# Substitutions in a minibinder against ribosomal protein uL24

The target was the bacterial large ribosomal subunit protein uL24.

Target sequence: MKIRKNDTVEVIAGKDRGKRGRVVQTIPRENRVVVEGINLVTRHQKARPTTSRATPQTQTGRVVKPAPLHVSKVMLVCPRCNQRTRIAISFTTDGKRVRTCKKCKEYIDSV

Starting binder sequence: GMSIREFMELAGRDEEDYQKYLNHPRRAEMERAFARAMERARGAKSEDEYFDRLLDEIGPRIVEMVQ

Predicted starting complex, target first:
């Protein structure tokens, strides 16, 4: 997976199409990422009644969290040209794997 | 209907990725899956919804083929 934590990505499909956010977590085994402010889901925490006379909370907490999003739904935003782009993999003379923007040809990792 | 080339362009795939797709050993299987996905997406109310349905169904598999 070419997308890393702290990359900026743009959503290309669904309710969040066109929105940009920072990757806060990656899940490489599933090709998924968690993007700040994107793919927000509302969870409804239910009170668990223990007896019939227990007073369950009628509304406990609404929890809004960014859910994992498959990488097919996002594209990297190059920090240099600020355009939605694809990533090419290059190797330095030291053999380190680095990412380059296919549009502006600049390195994405470190300035 | 949309061709798989057009779909891949909209999904952010470039010509290099399309060439990988064309030469992939599972290309024929993917062509059939794409045709079925298009049939299932025919009820979409807009082009955006149509694309969203195709991407949900086909997108992960394209990523697997061209990564």
């Amino acid at each position: 997976m070419k997308i890393r934590k702290n990359d900026t990505v743009e959503v290309i499909a669904g309710k969040d199409r066109g929105k940009r956010g920072r990757v806060v977590q990656t899940i490489p085994r599933e090709n998924r990422v968690v993007v700040e402010g994107i793919n927000l889901v509302t969870r409804h925490q239910k009170a668990r009644p223990t007896t019939s006379r227990a007073t369950p909370q009628t509304q406990t907490g609404r929890v809004v969290k960014p859910a994992p999003l498959h990488v097919s739904k996002v594209m990297l935003v190059c920090p240099r040209c600020n355009q939605r782009t694809r990533i090419a993999i290059s190797f330095t003379t030291d053999g380190k794997r680095v990412r380059t923007c296919k549009k502006c040809k600049e390195y994405i990792d470190s300035v | 209907g949309m061709s798989i080339r057009e779909f891949m362009e909209l999904a952010g795939r470039d010509e290099e990725d399309y060439q990988k797709y064309l030469n992939h050993p599972r290309r024929a299987e993917m062509e059939r899956a794409f045709a079925r996905a298009m049939e299932r997406a025919r009820g979409a109310k807009s082009e955006d919804e149509y694309f969203d349905r195709l991407l949900d169904e086909i997108g992960p598999r394209i990523v697997e083929m061209v990564q």

Binding was never measured; all structures and outcomes here were computational predictions.

## Trial 1

R13→W, V63→L and Q67→D were applied to the starting design, where R13 grazed target R86, V63 lay against target H70, V71 and S72, and Q67 brushed target N31. The variant was a better predicted binder and became the current lead. W13 rested on target R86, L63 on target S72, and D67 formed a salt bridge with target K2. Binder A11 gained a backbone hydrogen bond to target R86, and binder D17 a salt bridge to target K102. Removing a positive charge and adding a negative one probably suited this basic surface.

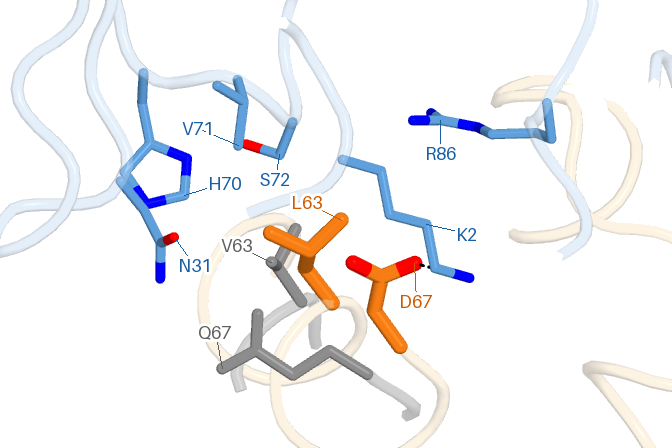
V63→L and Q67→D, with old side chains gray, new ones orange, and target K2, N31, H70, V71, S72 and R86 blue. These views use one predicted model apiece and draw its polar contacts as dashes; the text follows the consensus of the predictions, so the two can differ.

## Trial 2

D17→N neutralized a partner of target K102, while G59→N replaced a glycine skimming target S72. The result was far inferior by the score and could not be placed reliably on the target. Lost charge or crowding at position 59 may have been responsible.

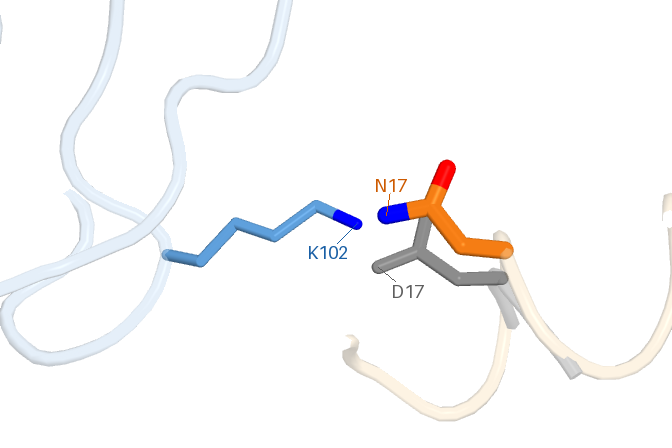
D17→N near target K102, overlaid on the earlier pose.

## Trial 3

L55→D, D56→M and P60→A altered helix 4, where L55 contacted target I12 and K73, D56 paired with that lysine, and P60 met target H70. This gave a much poorer predicted binder, with no dependable pose. Placing a carboxylate beside isoleucine and removing a salt bridge were both plausible costs.

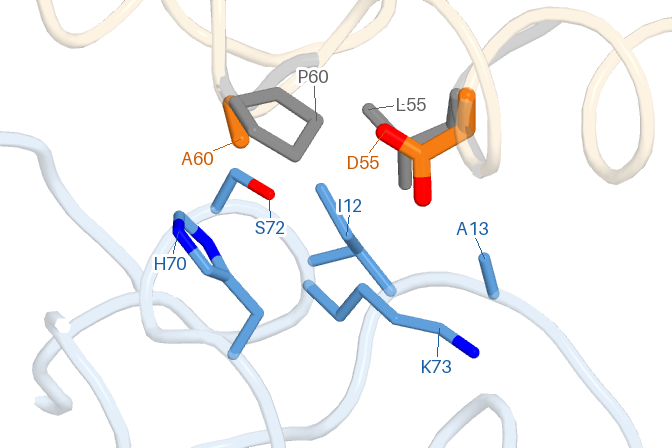
L55→D and P60→A near target I12, H70 and K73, overlaid on the earlier pose.

## Trial 4

W13→R removed the ring resting on target R86; R26→E and M30→F changed residues without persistent target contacts. By the score, the variant was far inferior. The pose shifted, and binder A11, D17 and D67 lost contacts gained in trial 1. R13 sat against target R86, suggesting repulsion between the arginines.

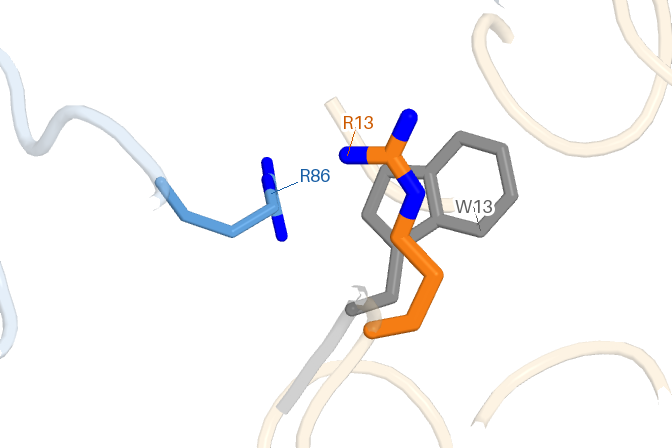
W13→R beside target R86.

## Trial 5

D14→Q, F51→W and L63→M replaced residues contacting target K102, A13 and S72, respectively. A much poorer predicted binder resulted. Q14 touched target K102 without the former salt bridge, and M63 reached target V71 and S72. W51 hydrogen-bonded to the backbone of target I12 and leaned on target R17, possibly displacing binder D48, which lost its packing and backbone hydrogen bond there.

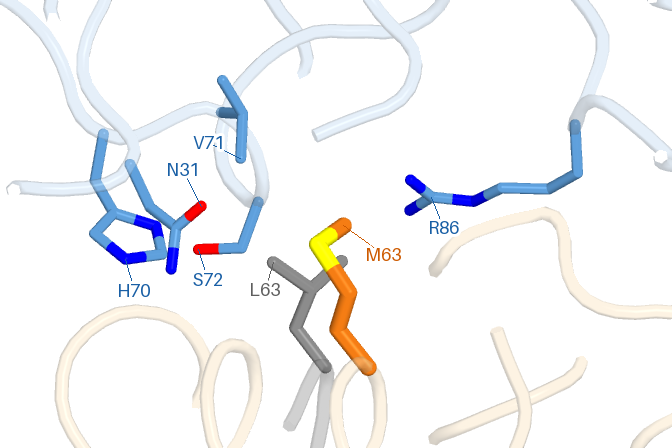
L63→M near target H70, V71 and S72.

## Trial 6

A11→L enlarged the residue with a backbone hydrogen bond to target R86, and D17→E lengthened a partner of target K102. The pair was far inferior by the score. Although E17 bridged target R86 and K102, L11 only brushed target I12, M75 and R86. The lost hydrogen bond may have outweighed the added charge pairing.

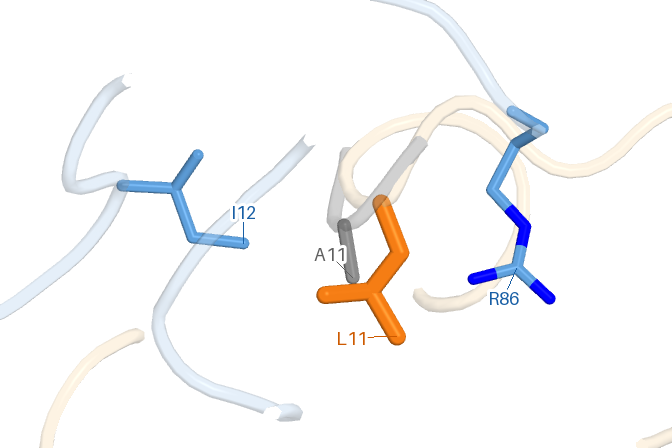
A11→L near target I12 and R86.

## Trial 7

G12→M, D14→F and P60→Y added bulk where G12 grazed target M75 and R86, D14 paired with target K102, and P60 met target H70. The variant was a far poorer predicted binder. It docked differently, with M12 on target K2, F14 on target N31, H70 and V71, and Y60 on target A13 and R17. The original arrangement perhaps could not accommodate the larger residues.

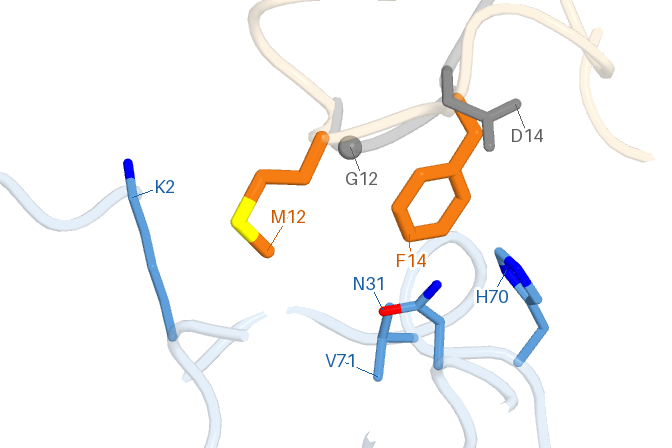
D14→F and G12→M near target K2, N31, H70 and V71, with the old binder overlaid on the new pose.

## Trial 8

D17→Q removed a charge facing target K102, and F51→I the ring covering target A13. This design was much inferior by the score. Both new residues made only glancing contact, suggesting lost attraction and packing. Binder D48 traded its hydrogen bond to target R17 for one to target G14, while binder D52 switched its salt bridge from target R17 to K73.

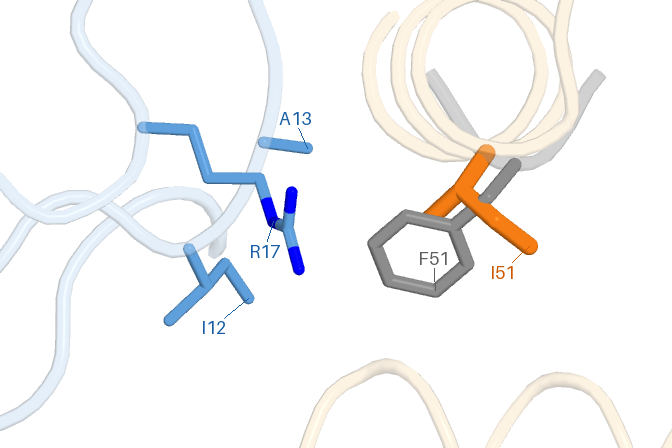
F51→I near target I12, A13 and R17.

## Trial 9

G59→L and P60→Q changed neighbours lying by target S72 and H70, respectively. They yielded a much poorer predicted binder whose placement was uncertain. As in trial 2, position 59 may have lacked room for a side chain, though neither trial isolated it.

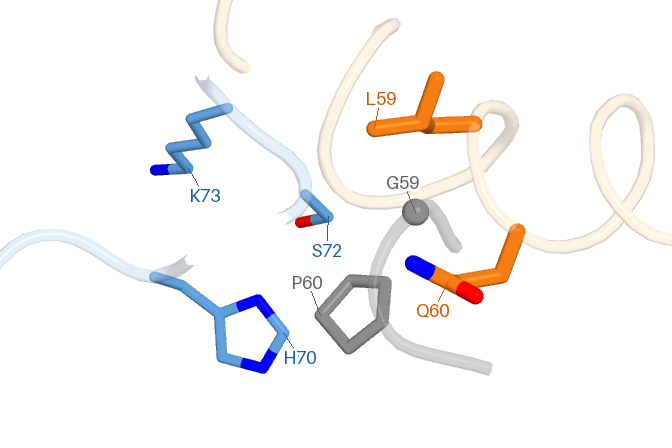
G59→L and P60→Q near target H70, S72 and K73.

## Trial 10

L10→Y, D14→Q and L63→S affected a faint contact with target R84, a salt bridge to target K102 and packing against target S72, respectively. The combination was far inferior by the score. No trustworthy pose emerged, possibly because charge pairing and nonpolar surface were lost together.

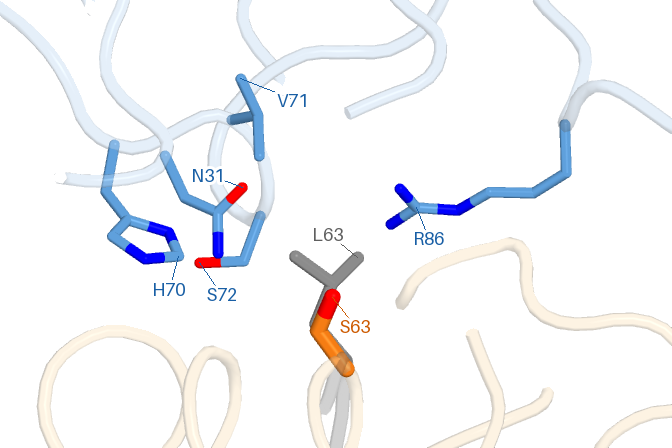
L63→S near target H70, V71 and S72, overlaid on the earlier pose.

## Trial 11

L10→R replaced the leucine grazing target R84, and A28→E a helix 3 residue with no lasting target contact. The variant was a better predicted binder and became the current lead. The contacts did not explain this: R10 lay near the like charge of target R17, and E28 remained unengaged.

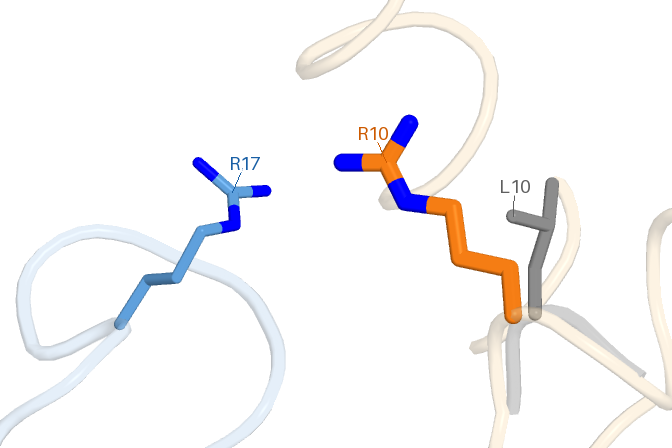
L10→R near target R17.

## Trial 12

R10→Q, D17→E and L55→T changed the arginine near target R17, an acid paired with target K102, and the leucine against target I12 and K73. The score rated this far inferior to the current lead. Q10 made only faint contacts and E17 kept its bridge. T55 touched target A13 and K73 but left target I12, while binder D48 and D52 lost contacts with target R17. The smaller, polar threonine may have seated helix 4 less well.

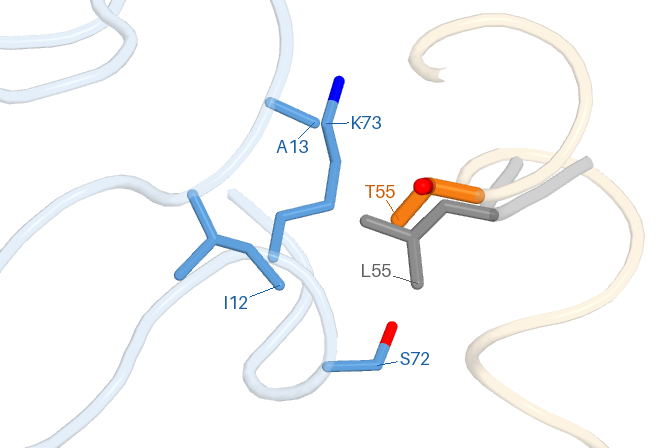
L55→T near target I12, A13 and K73.

## Trial 13

D52→Q altered a residue that touched target A13, hydrogen-bonded to the backbone of target G14 and paired with target R17. It came with L63→E, at a leucine now only skimming target H70, V71, S72 and R86. Together they made a much poorer predicted binder. E63 met target V71 and bridged to target R86, but Q52 merely rested on target G14, and binder D48 lost contacts with target R17. The new bridge apparently could not replace that network.

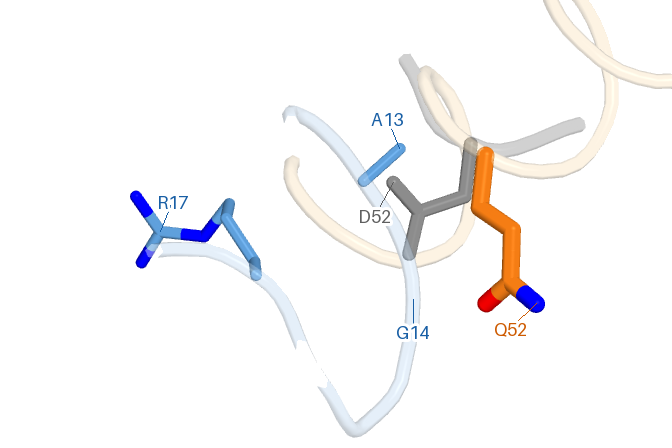
D52→Q near target A13, G14 and R17.

## Trial 14

W13→R and L63→V reverted the ring on target R86 and the loosely engaged leucine, while I58→Q changed a residue without stable target contact. The outcome was far inferior by the score. V63 regained packing with target H70, V71 and S72, but R13 again faced target R86. Repulsion was a likely cause, although polar Q58 might also have disturbed the binder's fold.

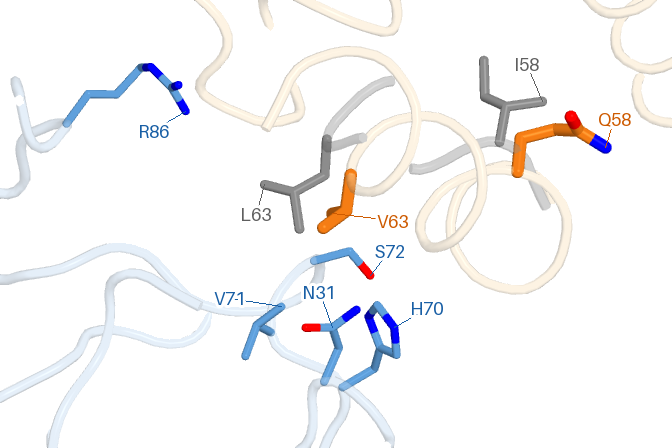
L63→V and I58→Q, shown with target H70, V71, S72 and R86.

## Trial 15

E16→F and D17→E changed acids paired with target K102; D48→P replaced one holding target R17 through packing, a salt bridge and a backbone hydrogen bond. This was a far poorer predicted binder. E17 retained its bridge, but F16 scarcely reached the lysine and P48 disengaged. Proline, having neither charge nor a backbone NH, probably could not fill the aspartate's role.

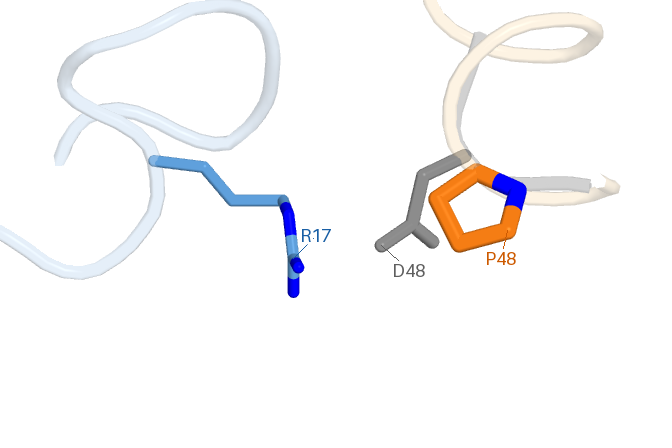
D48→P near target R17.

## Trial 16

D48→Y, F51→I and D56→W replaced the helix 4 partners of target R17, A13 and K73, respectively. The variant proved much inferior by the score. Y48 only grazed the arginine, I51 lost steady contact, W56 lay against the lysine, and binder E16 lost its bridge to target K102. Aromatic bulk seemed a poor exchange for charge pairing.

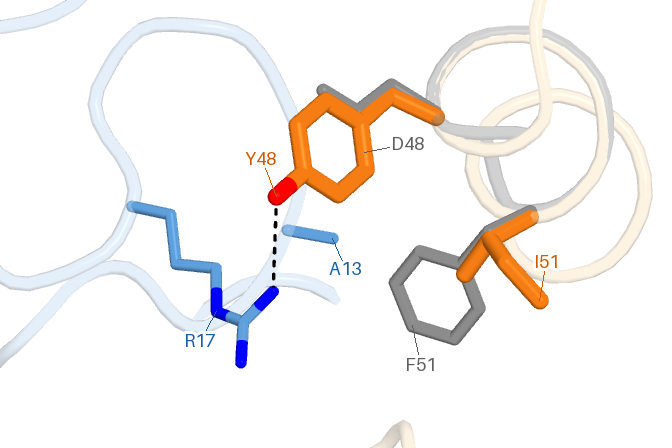
D48→Y and F51→I near target A13 and R17, with the old binder overlaid on the new pose.

## Trial 17

S3→T, Y21→F and M30→F all involved residues without sustained target contact. The design was superior by the score and became the current lead. The new residues also stayed off the target, but binder L63 settled against target V71 and S72. Altered packing within the binder may have helped indirectly.

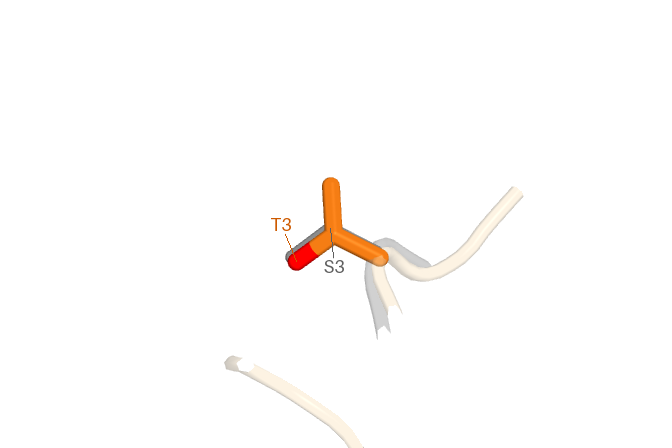
S3→T, with no target residue near enough to draw.

## Trial 18

D14→S, D56→E and D67→I replaced aspartates bridging to target K102, K73 and K2, respectively. A much poorer predicted binder followed. E56 kept its bridge, whereas S14 and I67 hardly reached their lysines. Binder E16 also lost its bridge, and binder L63 its packing against target S72. The missing negative charges were the likeliest cause.

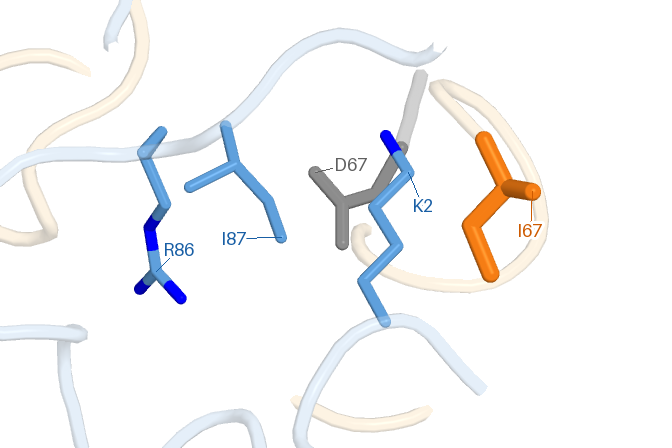
D67→I near target K2, R86 and I87.

## Trial 19

D52→F, L55→D and L63→Y changed the residues contacting target A13, G14 and R17, target I12 and K73, and target V71 and S72, respectively. The variant was far inferior by the score. D55 formed a salt bridge and backbone hydrogen bond with target K73, and Y63 added contact with target H70. However, F52 only lay on target A13 and G14, D55 left target I12, and binder D48 lost contacts with target R17. These losses presumably outweighed the gains.

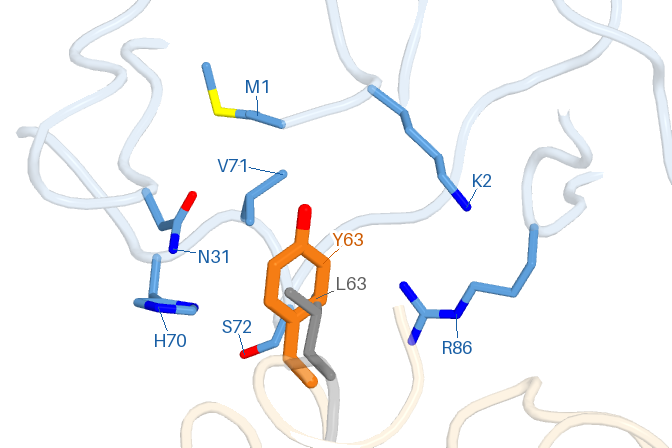
L63→Y near target H70, V71 and S72.

## The resulting design

The best design came from trial 17 and was a far better predicted binder than the start. It carried S3→T, L10→R, R13→W, Y21→F, A28→E, M30→F, V63→L and Q67→D.

Final sequence: GMTIREFMERAGWDEEDYQKFLNHPRREEFERAFARAMERARGAKSEDEYFDRLLDEIGPRILEMVD

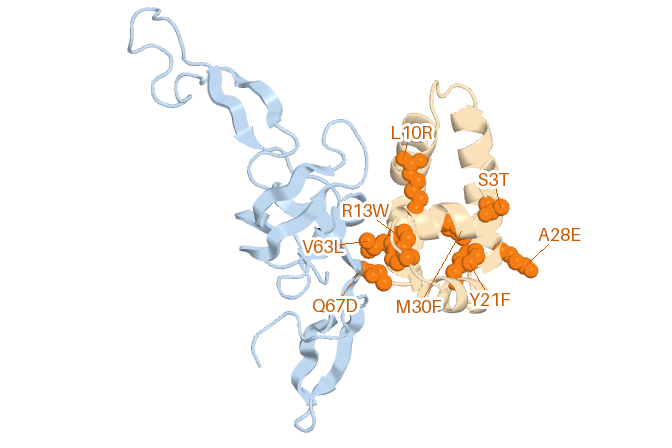
The final complex, with the target pale blue, the binder pale orange and side chains differing from the start as orange spheres.

Because substitutions always came in groups, the preference at each position remained an inference. The predictions favored acids facing the target's basic residues: binder D14, E16 and D17 at target K102, binder D48 and D52 at target R17, binder D56 at target K73, and binder D67 at target K2. They also favored nonpolar packing along helix 4, with binder F51 and L55 over target A13 and I12, and binder P60 and L63 along target H70 to S72. At target R86, they preferred a small binder residue at position 11 and tryptophan at 13.

Designs fared worse when they neutralized those acids, restored arginine at binder position 13, enlarged binder A11, G12 or G59, replaced binder F51, or made positions 55 or 63 polar. New salt bridges elsewhere did not compensate in the predictions when the network around target R17 was weakened.